Q: The target is a DUF6879 domain-containing protein.

Target sequence: MVGATQRSLAHLEMREHYGHDDPAYLRWREGQRGDAVLPAEAEKWHELVRESVARGVTWRRLRVVPEPLTDYLRWEHHITTAVNVEAGEEVRWLPRRRASGLLLPGNDLWLFDRRTVKFHHLSPDPEGEGLIDHGDELTNDPAVVAQTIAAFDAAWEHGILHGEFQPD

Starting minibinder: MSAKTDIMLALLMLPDDVGQQVYFLVEDAIEKGLDEEKIKELFDEFLEEFIEAVQENGDNKEAMQEVVDEFAEKLEEAQEEQEEQ

Co-folded model of the target and the binder:
């Protein structure tokens, strides 16, 4: 039984962008800085993470990235301290050339309590700057969960802590 | 708020479109003053039913939406009962 209270979350992000039409990203591209370049939901996200960490929930976020970072990923790196790390998430960056020996999942995902996986099925919009959301897939299948845990844990161990990751 | 935080955390497990609907339902109930322990009880029942619906019906969006709609109805009923007291 999956309850309403969770003890651990892991998020694997492997896409080079999540929508070039994001207004906060566009303001960053125009040269704006500070709160103007934080995503619209950043404050609510920060509060959720902070309150859950106070209750003992752990959050791990791994971003698998090319080098050099795309401009979108430079924006994400710029905002990660305020949006994620200061709220209490553990964030690591994994350059793809450090991952050549790893088996990575095909889709971005969340792993909940090491028992449930949610896959994000996304594709670029060929007609625009956004993404096409093909829906999420939720599964408790023991074989899928075990494979996901193994892949995430291995990739995590090769990841570079956010404060140590130099994108230039 | 312990109950609200638990609910919001659990919303991440839902498909994003369902999670967004449920988020607004919960926020609306809180804004209208429904007791948060009652909201938590109804949410926990909803979550169990939603997971069962996914397991029984796969990607049948109508079946999943019915569970969400029932949650909305139960929130409205609970609001009315609380206002009568």
């Amino acid at each position: 039984m999956v309850g309403a209270t969770q003890r651990s979350l892991a998020h694997l992000e492997m896409r080079e962008h999540y929508g070039h039409d994001d207004p906060a990203y566009l303001r960053w591209r125009e040269g704006q800085r500070g709160d103007a370049v934080l995503p619209a939901e950043a404050e609510k996200w920060h509060e959720l993470v902070r309150e859950s960490v106070a209750r003992g929930v752990t959050w791990r976020r791994l971003r698998v990235v090319p080098e050099p970072l795309t401009d979108y990923l430079r924006w994400e790196h710029h905002i990660t301290t305020a949006v994620n790390v200061e709220a209490g998430e553990e964030v690591r960056w994994l350059p793809r050339r450090r991952a050549s020996g790893l088996l990575l999942p095909g889709n971005d995902l969340w792993l909940f309590d090491r028992r449930t996986v949610k896959f994000h099925h996304l594709s670029p919009d060929p007609e625009g700057e956004g993404l096409i959301d093909h829906g999420d897939e939720l599964t408790n299948d023991p074989a899928v969960v075990a494979q996901t845990i193994a892949a995430f844990d291995a990739a995590w161990e090769h990841g570079i802590l956010h404060g140590e990751f130099q994108p230039d | 708020m312990s109950a609200k935080t638990d609910i919001m955390l659990a919303l991440l497990m839902l498909p994003d479109d369902v999670g967004q609907q449920v988020y607004f339902l919960v926020e609306d109930a809180i804004e209208k003053g429904l007791d948060e322990e009652k909201i938590k009880e109804l949410f926990d029942e909803f979550l169990e039913e939603f997971i069962e619906a996914v397991q029984e019906n796969g990607d049948n969006k109508e079946a999943m939406q019915e569970v969400v709609d029932e949650f909305a109805e139960k929130l409205e009923e609970a609001q009315e009962e609380q206002e009568e007291q």

A: All structures and binding effects here are computed predictions, not experimental measurements.

Q: What happens with D6E, A10R and L12S in the binder?

A: D6 forms a salt bridge with target R55, and A10 touches target A4. L12 nestles against target W45, W59 and F112, with a backbone hydrogen bond to K118. The calculation strongly disfavors the variant and finds no reliable pose. Serine probably cannot replace leucine among those aromatic rings, though the other substitutions may contribute.

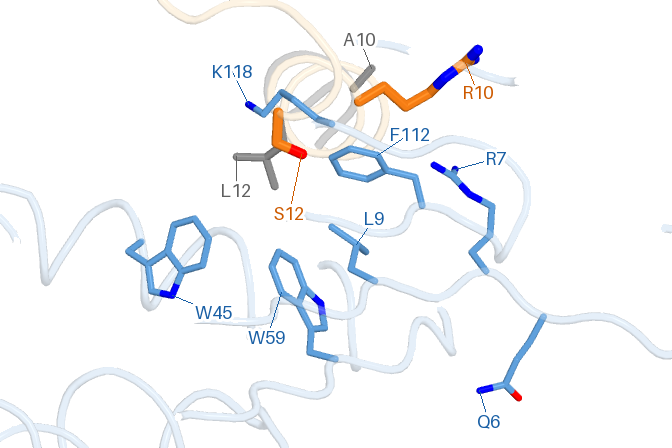
L12S and A10R near target Q6, W45, W59 and F112, with old side chains gray, new ones orange and target residues blue. These views use one predicted model apiece and draw its polar contacts as dashes; the text counts only contacts that most of the models share.

Q: What about M8A, D16K and K40V?

A: M8 grazes target L48, and K40 target A4. D16 pairs with target K118 but sits near the acidic D133 and D136. This variant is favored and becomes the incumbent. K16 forms a salt bridge with target D133 and keeps a backbone hydrogen bond to D136. Binder L12 now reaches target W110, and binder P15 and V54 meet target L138, while packing against target A4 is lost. Turning repulsion into attraction plausibly helps, but D16K is never tested alone.

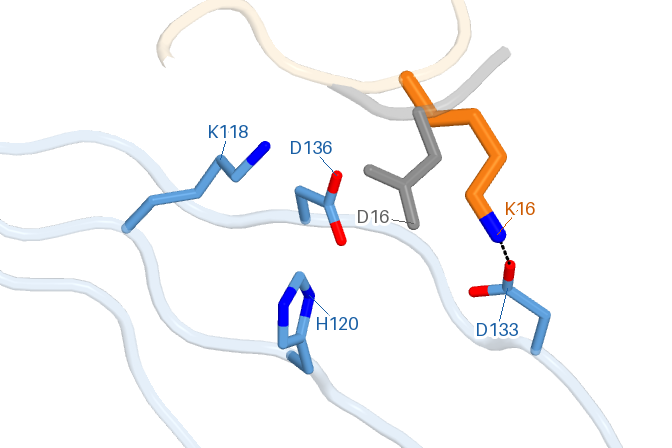
D16K beside target K118, D133 and D136.

Q: And A8F with D59N?

A: A8 brushes target L48, while D59 rests on target E137 and hydrogen-bonds to the L138 backbone. The calculation is essentially indifferent, so the incumbent stays. Both positions keep their contacts, and the larger ring seems to find no extra packing.

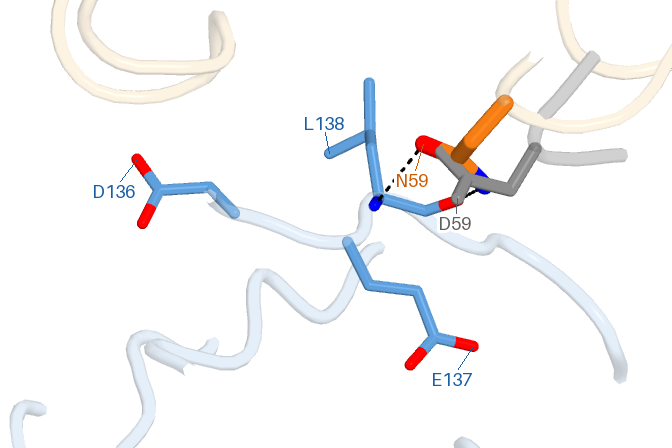
D59N alongside target D136, E137 and L138.

Q: How do L12E and Q55A fare?

A: L12 lies against target W45, W59, W110 and F112, and Q55 skims target N140. The pair is heavily disfavored, with no dependable pose. Placing a charge among nonpolar rings is the likeliest cost.

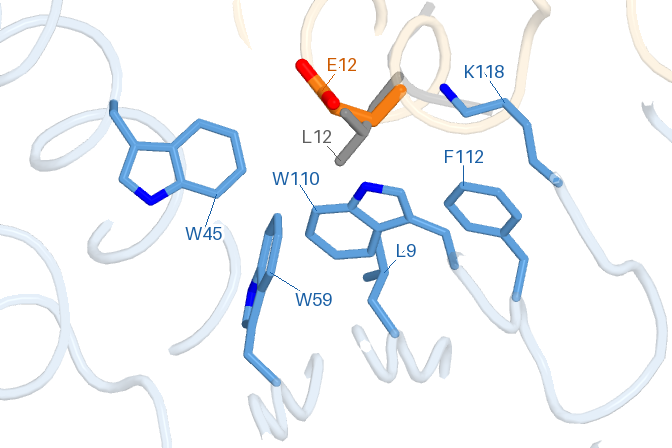
L12E with target W45, W59, W110 and F112.

Q: What of D6V, L12G and L14Y?

A: D6 contacts target V2 and R55, L12 occupies the aromatic cluster, and L14 has a backbone hydrogen bond to target K118. The calculation disfavors these by a wide margin and cannot place the binder confidently. Glycine offers no side chain for packing and valine no charge for a salt bridge, so either loss could matter.

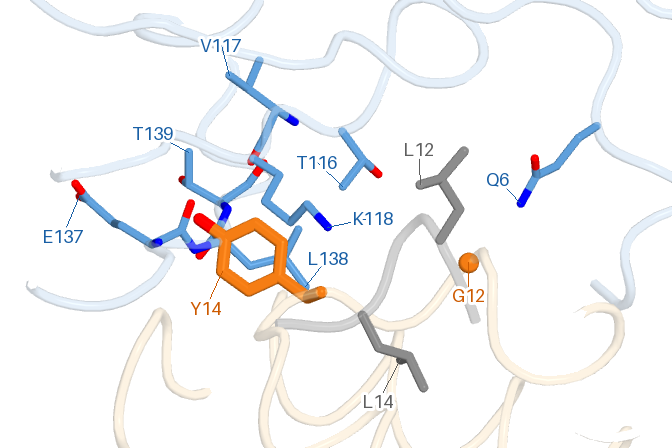
L12G and L14Y, laid onto the earlier design's pose, near target Q6, K118 and L138.

Q: What do M1Q, Q55G and D59N do?

A: Binder M1 has no stable contact, Q55 grazes target N140, and D59 meets target E137 and L138. The calculation favors the combination, and all three carry forward. Contacts at these positions are unchanged, while binder L9 loses its packing against target Q6, so the contacts do not explain the gain.

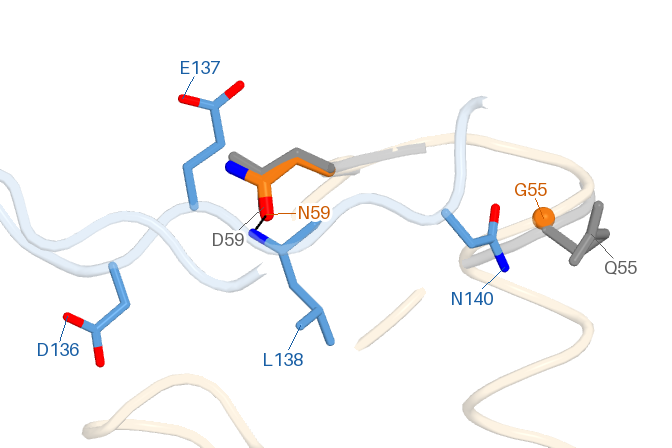
D59N and Q55G near target E137, L138 and N140.

Q: How about T5D, I7L and A10L?

A: Binder T5 hydrogen-bonds to target E51 and leans on S52 and R55. I7 has no lasting contact, and A10 brushes target Q6. The variant is strongly disfavored. L10 reaches target R7, but D5 puts a negative charge beside target E51, and binder S2 loses its backbone hydrogen bond to target R55. Repulsion may unsettle this end of the first helix.

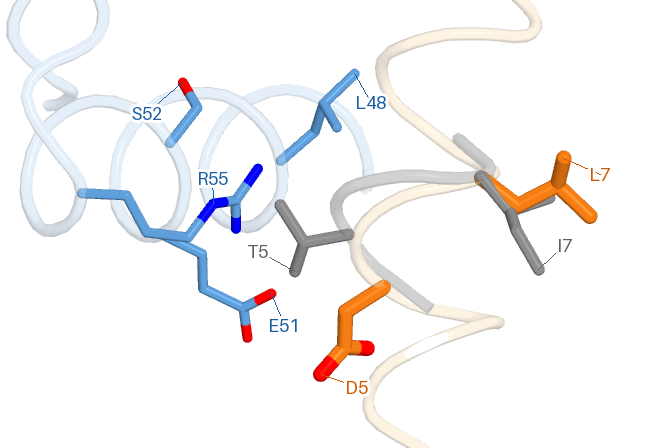
T5D and I7L with target E51, S52 and R55.

Q: And D6L, E48F and V54W?

A: D6 bonds to target T5 and R55, E48 touches target M1, and V54 meets target L138. This set is also sharply disfavored. The pose shifts: W54 still touches target L138, but the R55 salt bridge disappears and binder L9 leaves target L48 and S52. Lost charge and added bulk may together displace the binder.

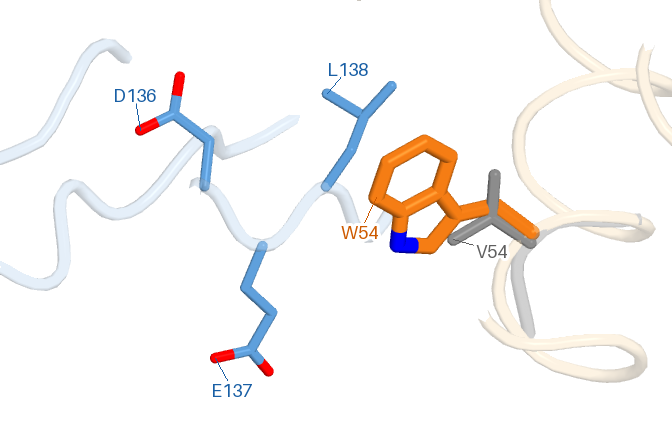
V54W near target E137 and L138, with the old binder laid onto the new pose.

Q: What comes of A10G and A63V?

A: A10 lightly touches target Q6, while A63 has no steady partner on the target. The variant is favored and replaces the incumbent. Neither position gains a contact, but binder A8 now packs against target L48. Glycine might let the first helix settle differently, although its effect cannot be separated from that of A63V.

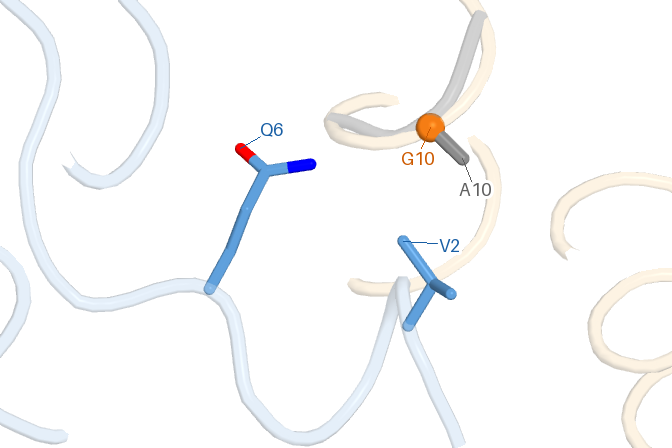
A10G beside target V2 and Q6.

Q: What about L12H, L14Y and F50L?

A: L12 sits in the aromatic cluster, L14 has its backbone bond to target K118, and F50 rests on target L138. The calculation strongly disfavors the variant, leaving its pose uncertain. Polar histidine may suit the cluster poorly, and the other changes could add to the cost.

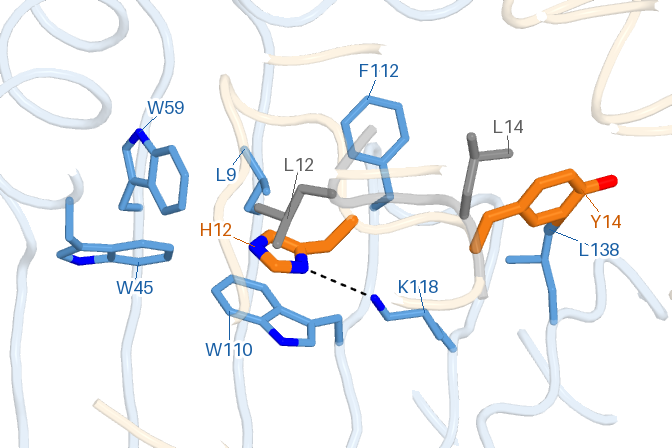
L12H and L14Y with target W45, W59, F112 and K118.

Q: How do L12Q, M13F and E48L compare?

A: L12 touches all four target aromatics, M13 meets target F112, and E48 skims target M1 and V2. Against the incumbent, these are heavily disfavored. Q12 keeps the backbone bond to target K118 but, of the rings, touches only W45. F13 adds target R7, apparently too little to offset the lost hydrophobic packing.

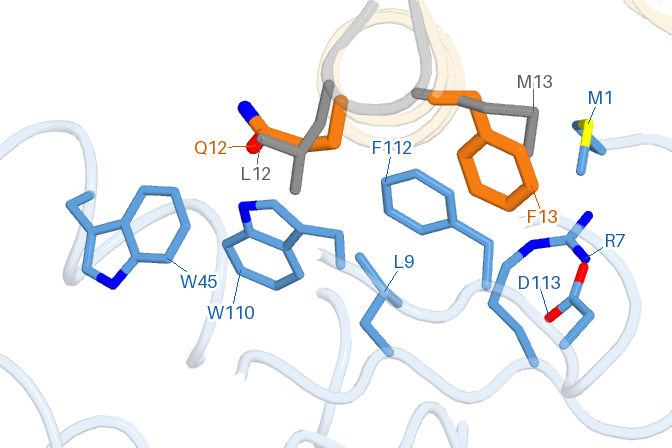
L12Q and M13F near target R7, W45, W110 and F112.

Q: And S2E, V54T and N59Y?

A: S2 hydrogen-bonds to target R55, V54 touches target L138, and N59 contacts target E137 and the L138 backbone. The calculation disfavors this variant. E2 only grazes target R55 despite their opposite charges. T54 and Y59 both touch target L138, but the bond to its backbone is gone. The missing hydrogen bonds are a plausible cause.

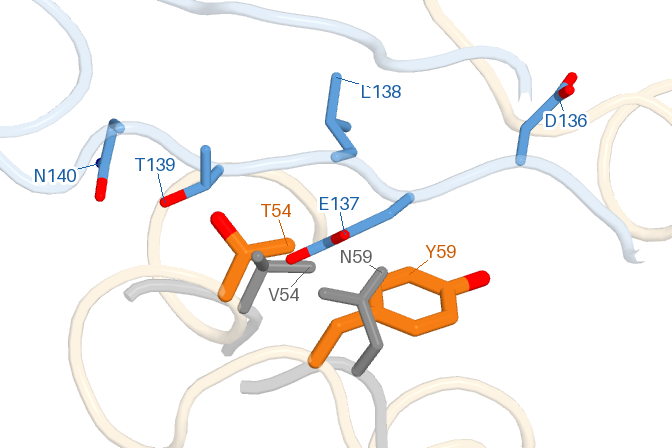
N59Y and V54T beside target E137, L138 and T139.

Q: What happens with A8D, E48S and F50A?

A: A8 packs against target L48, E48 brushes target M1 and V2, and F50 lies on target L138. The combination is disfavored. S48 and A50 make no stable contact, and D8 sets a charge against target L48. Both that mismatch and the missing phenyl ring could weaken predicted binding.

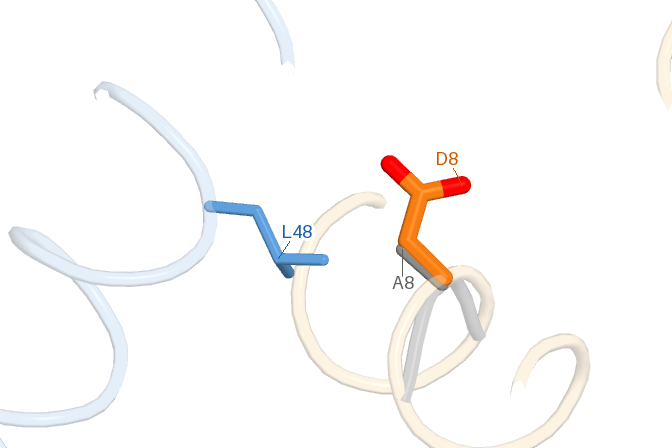
A8D next to target L48.

Q: What of Q1L, L12I and I51Y?

A: Q1 grazes target E51, L12 occupies the aromatic cluster, and I51 skims target L138 and N140. The calculation disfavors the change. L1 has no steady contact, yet I12 keeps all of leucine's partners and Y51 packs against target T116 and L138. The contacts offer no clear explanation, though isoleucine's branching may fit less well.

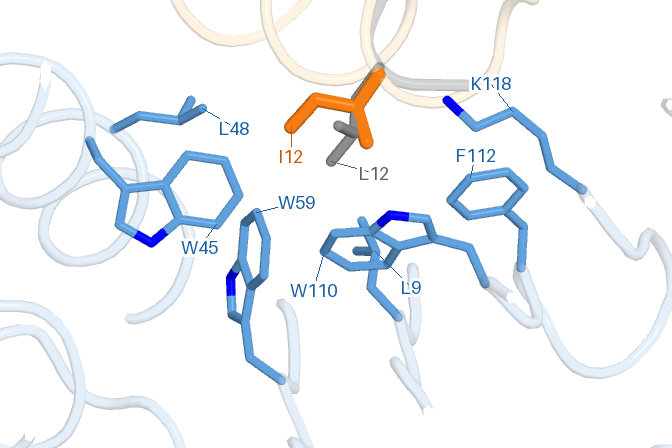
L12I among target W45, W59, W110 and F112.

Q: And L12F, L14Q and L47V?

A: L12 meets the same rings, L14 has its backbone bond to target K118, and L47 brushes target V2. This variant is strongly disfavored and has no trustworthy pose. Phenylalanine is hydrophobic but may be too bulky here, although its effect is not isolated.

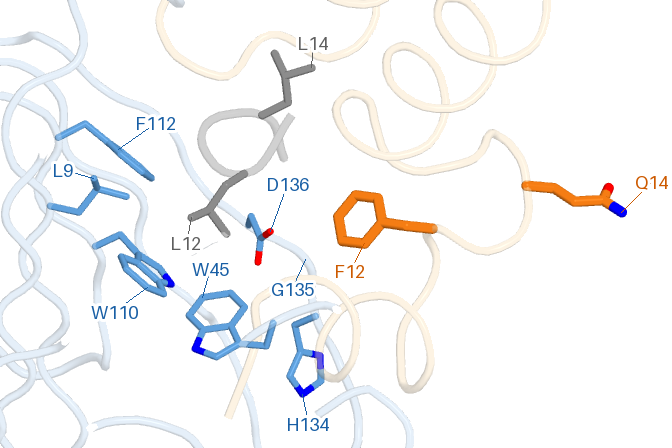
L12F and L14Q, laid onto the earlier design's pose, near target W45, W110 and F112.

Q: Which design is best overall?

A: The incumbent carrying M1Q, M8A, A10G, D16K, K40V, Q55G, D59N and A63V. The calculation strongly favors it over the start and models its interface with confidence.

Final sequence: QSAKTDIALGLLMLPKDVGQQVYFLVEDAIEKGLDEEKIVELFDEFLEEFIEAVGENGNNKEVMQEVVDEFAEKLEEAQEEQEEQ

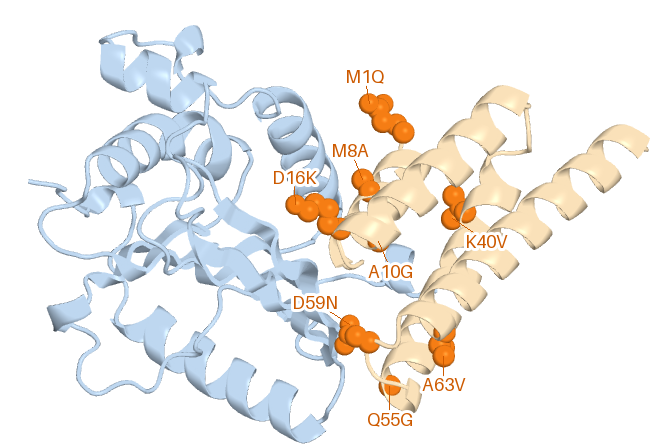
The final complex, with the target pale blue, the binder pale orange and side chains that differ from the start as orange spheres.

Q: What does this target want from a binder?

A: The predictions favor leucine at binder position 12, against target W45, W59, W110 and F112. Nonpolar binder residues A8, L9 and M13 extend that patch, while P15, F50 and V54 surround target L138.

Around these patches, they favor matched polar groups: binder S2 and D6 at target R55, binder K16 at target D133, and asparagine or aspartate at binder position 59 for the target L138 backbone. Binder L12 and L14 also keep backbone hydrogen bonds to target K118.

Because substitutions come in groups, individual effects remain inferences. Still, every variant replacing binder L12 or D6 is disfavored, and the predictions also argue against acids facing target E51 or L48, trimming binder F50, and giving up the hydrogen bonds of binder S2 and N59.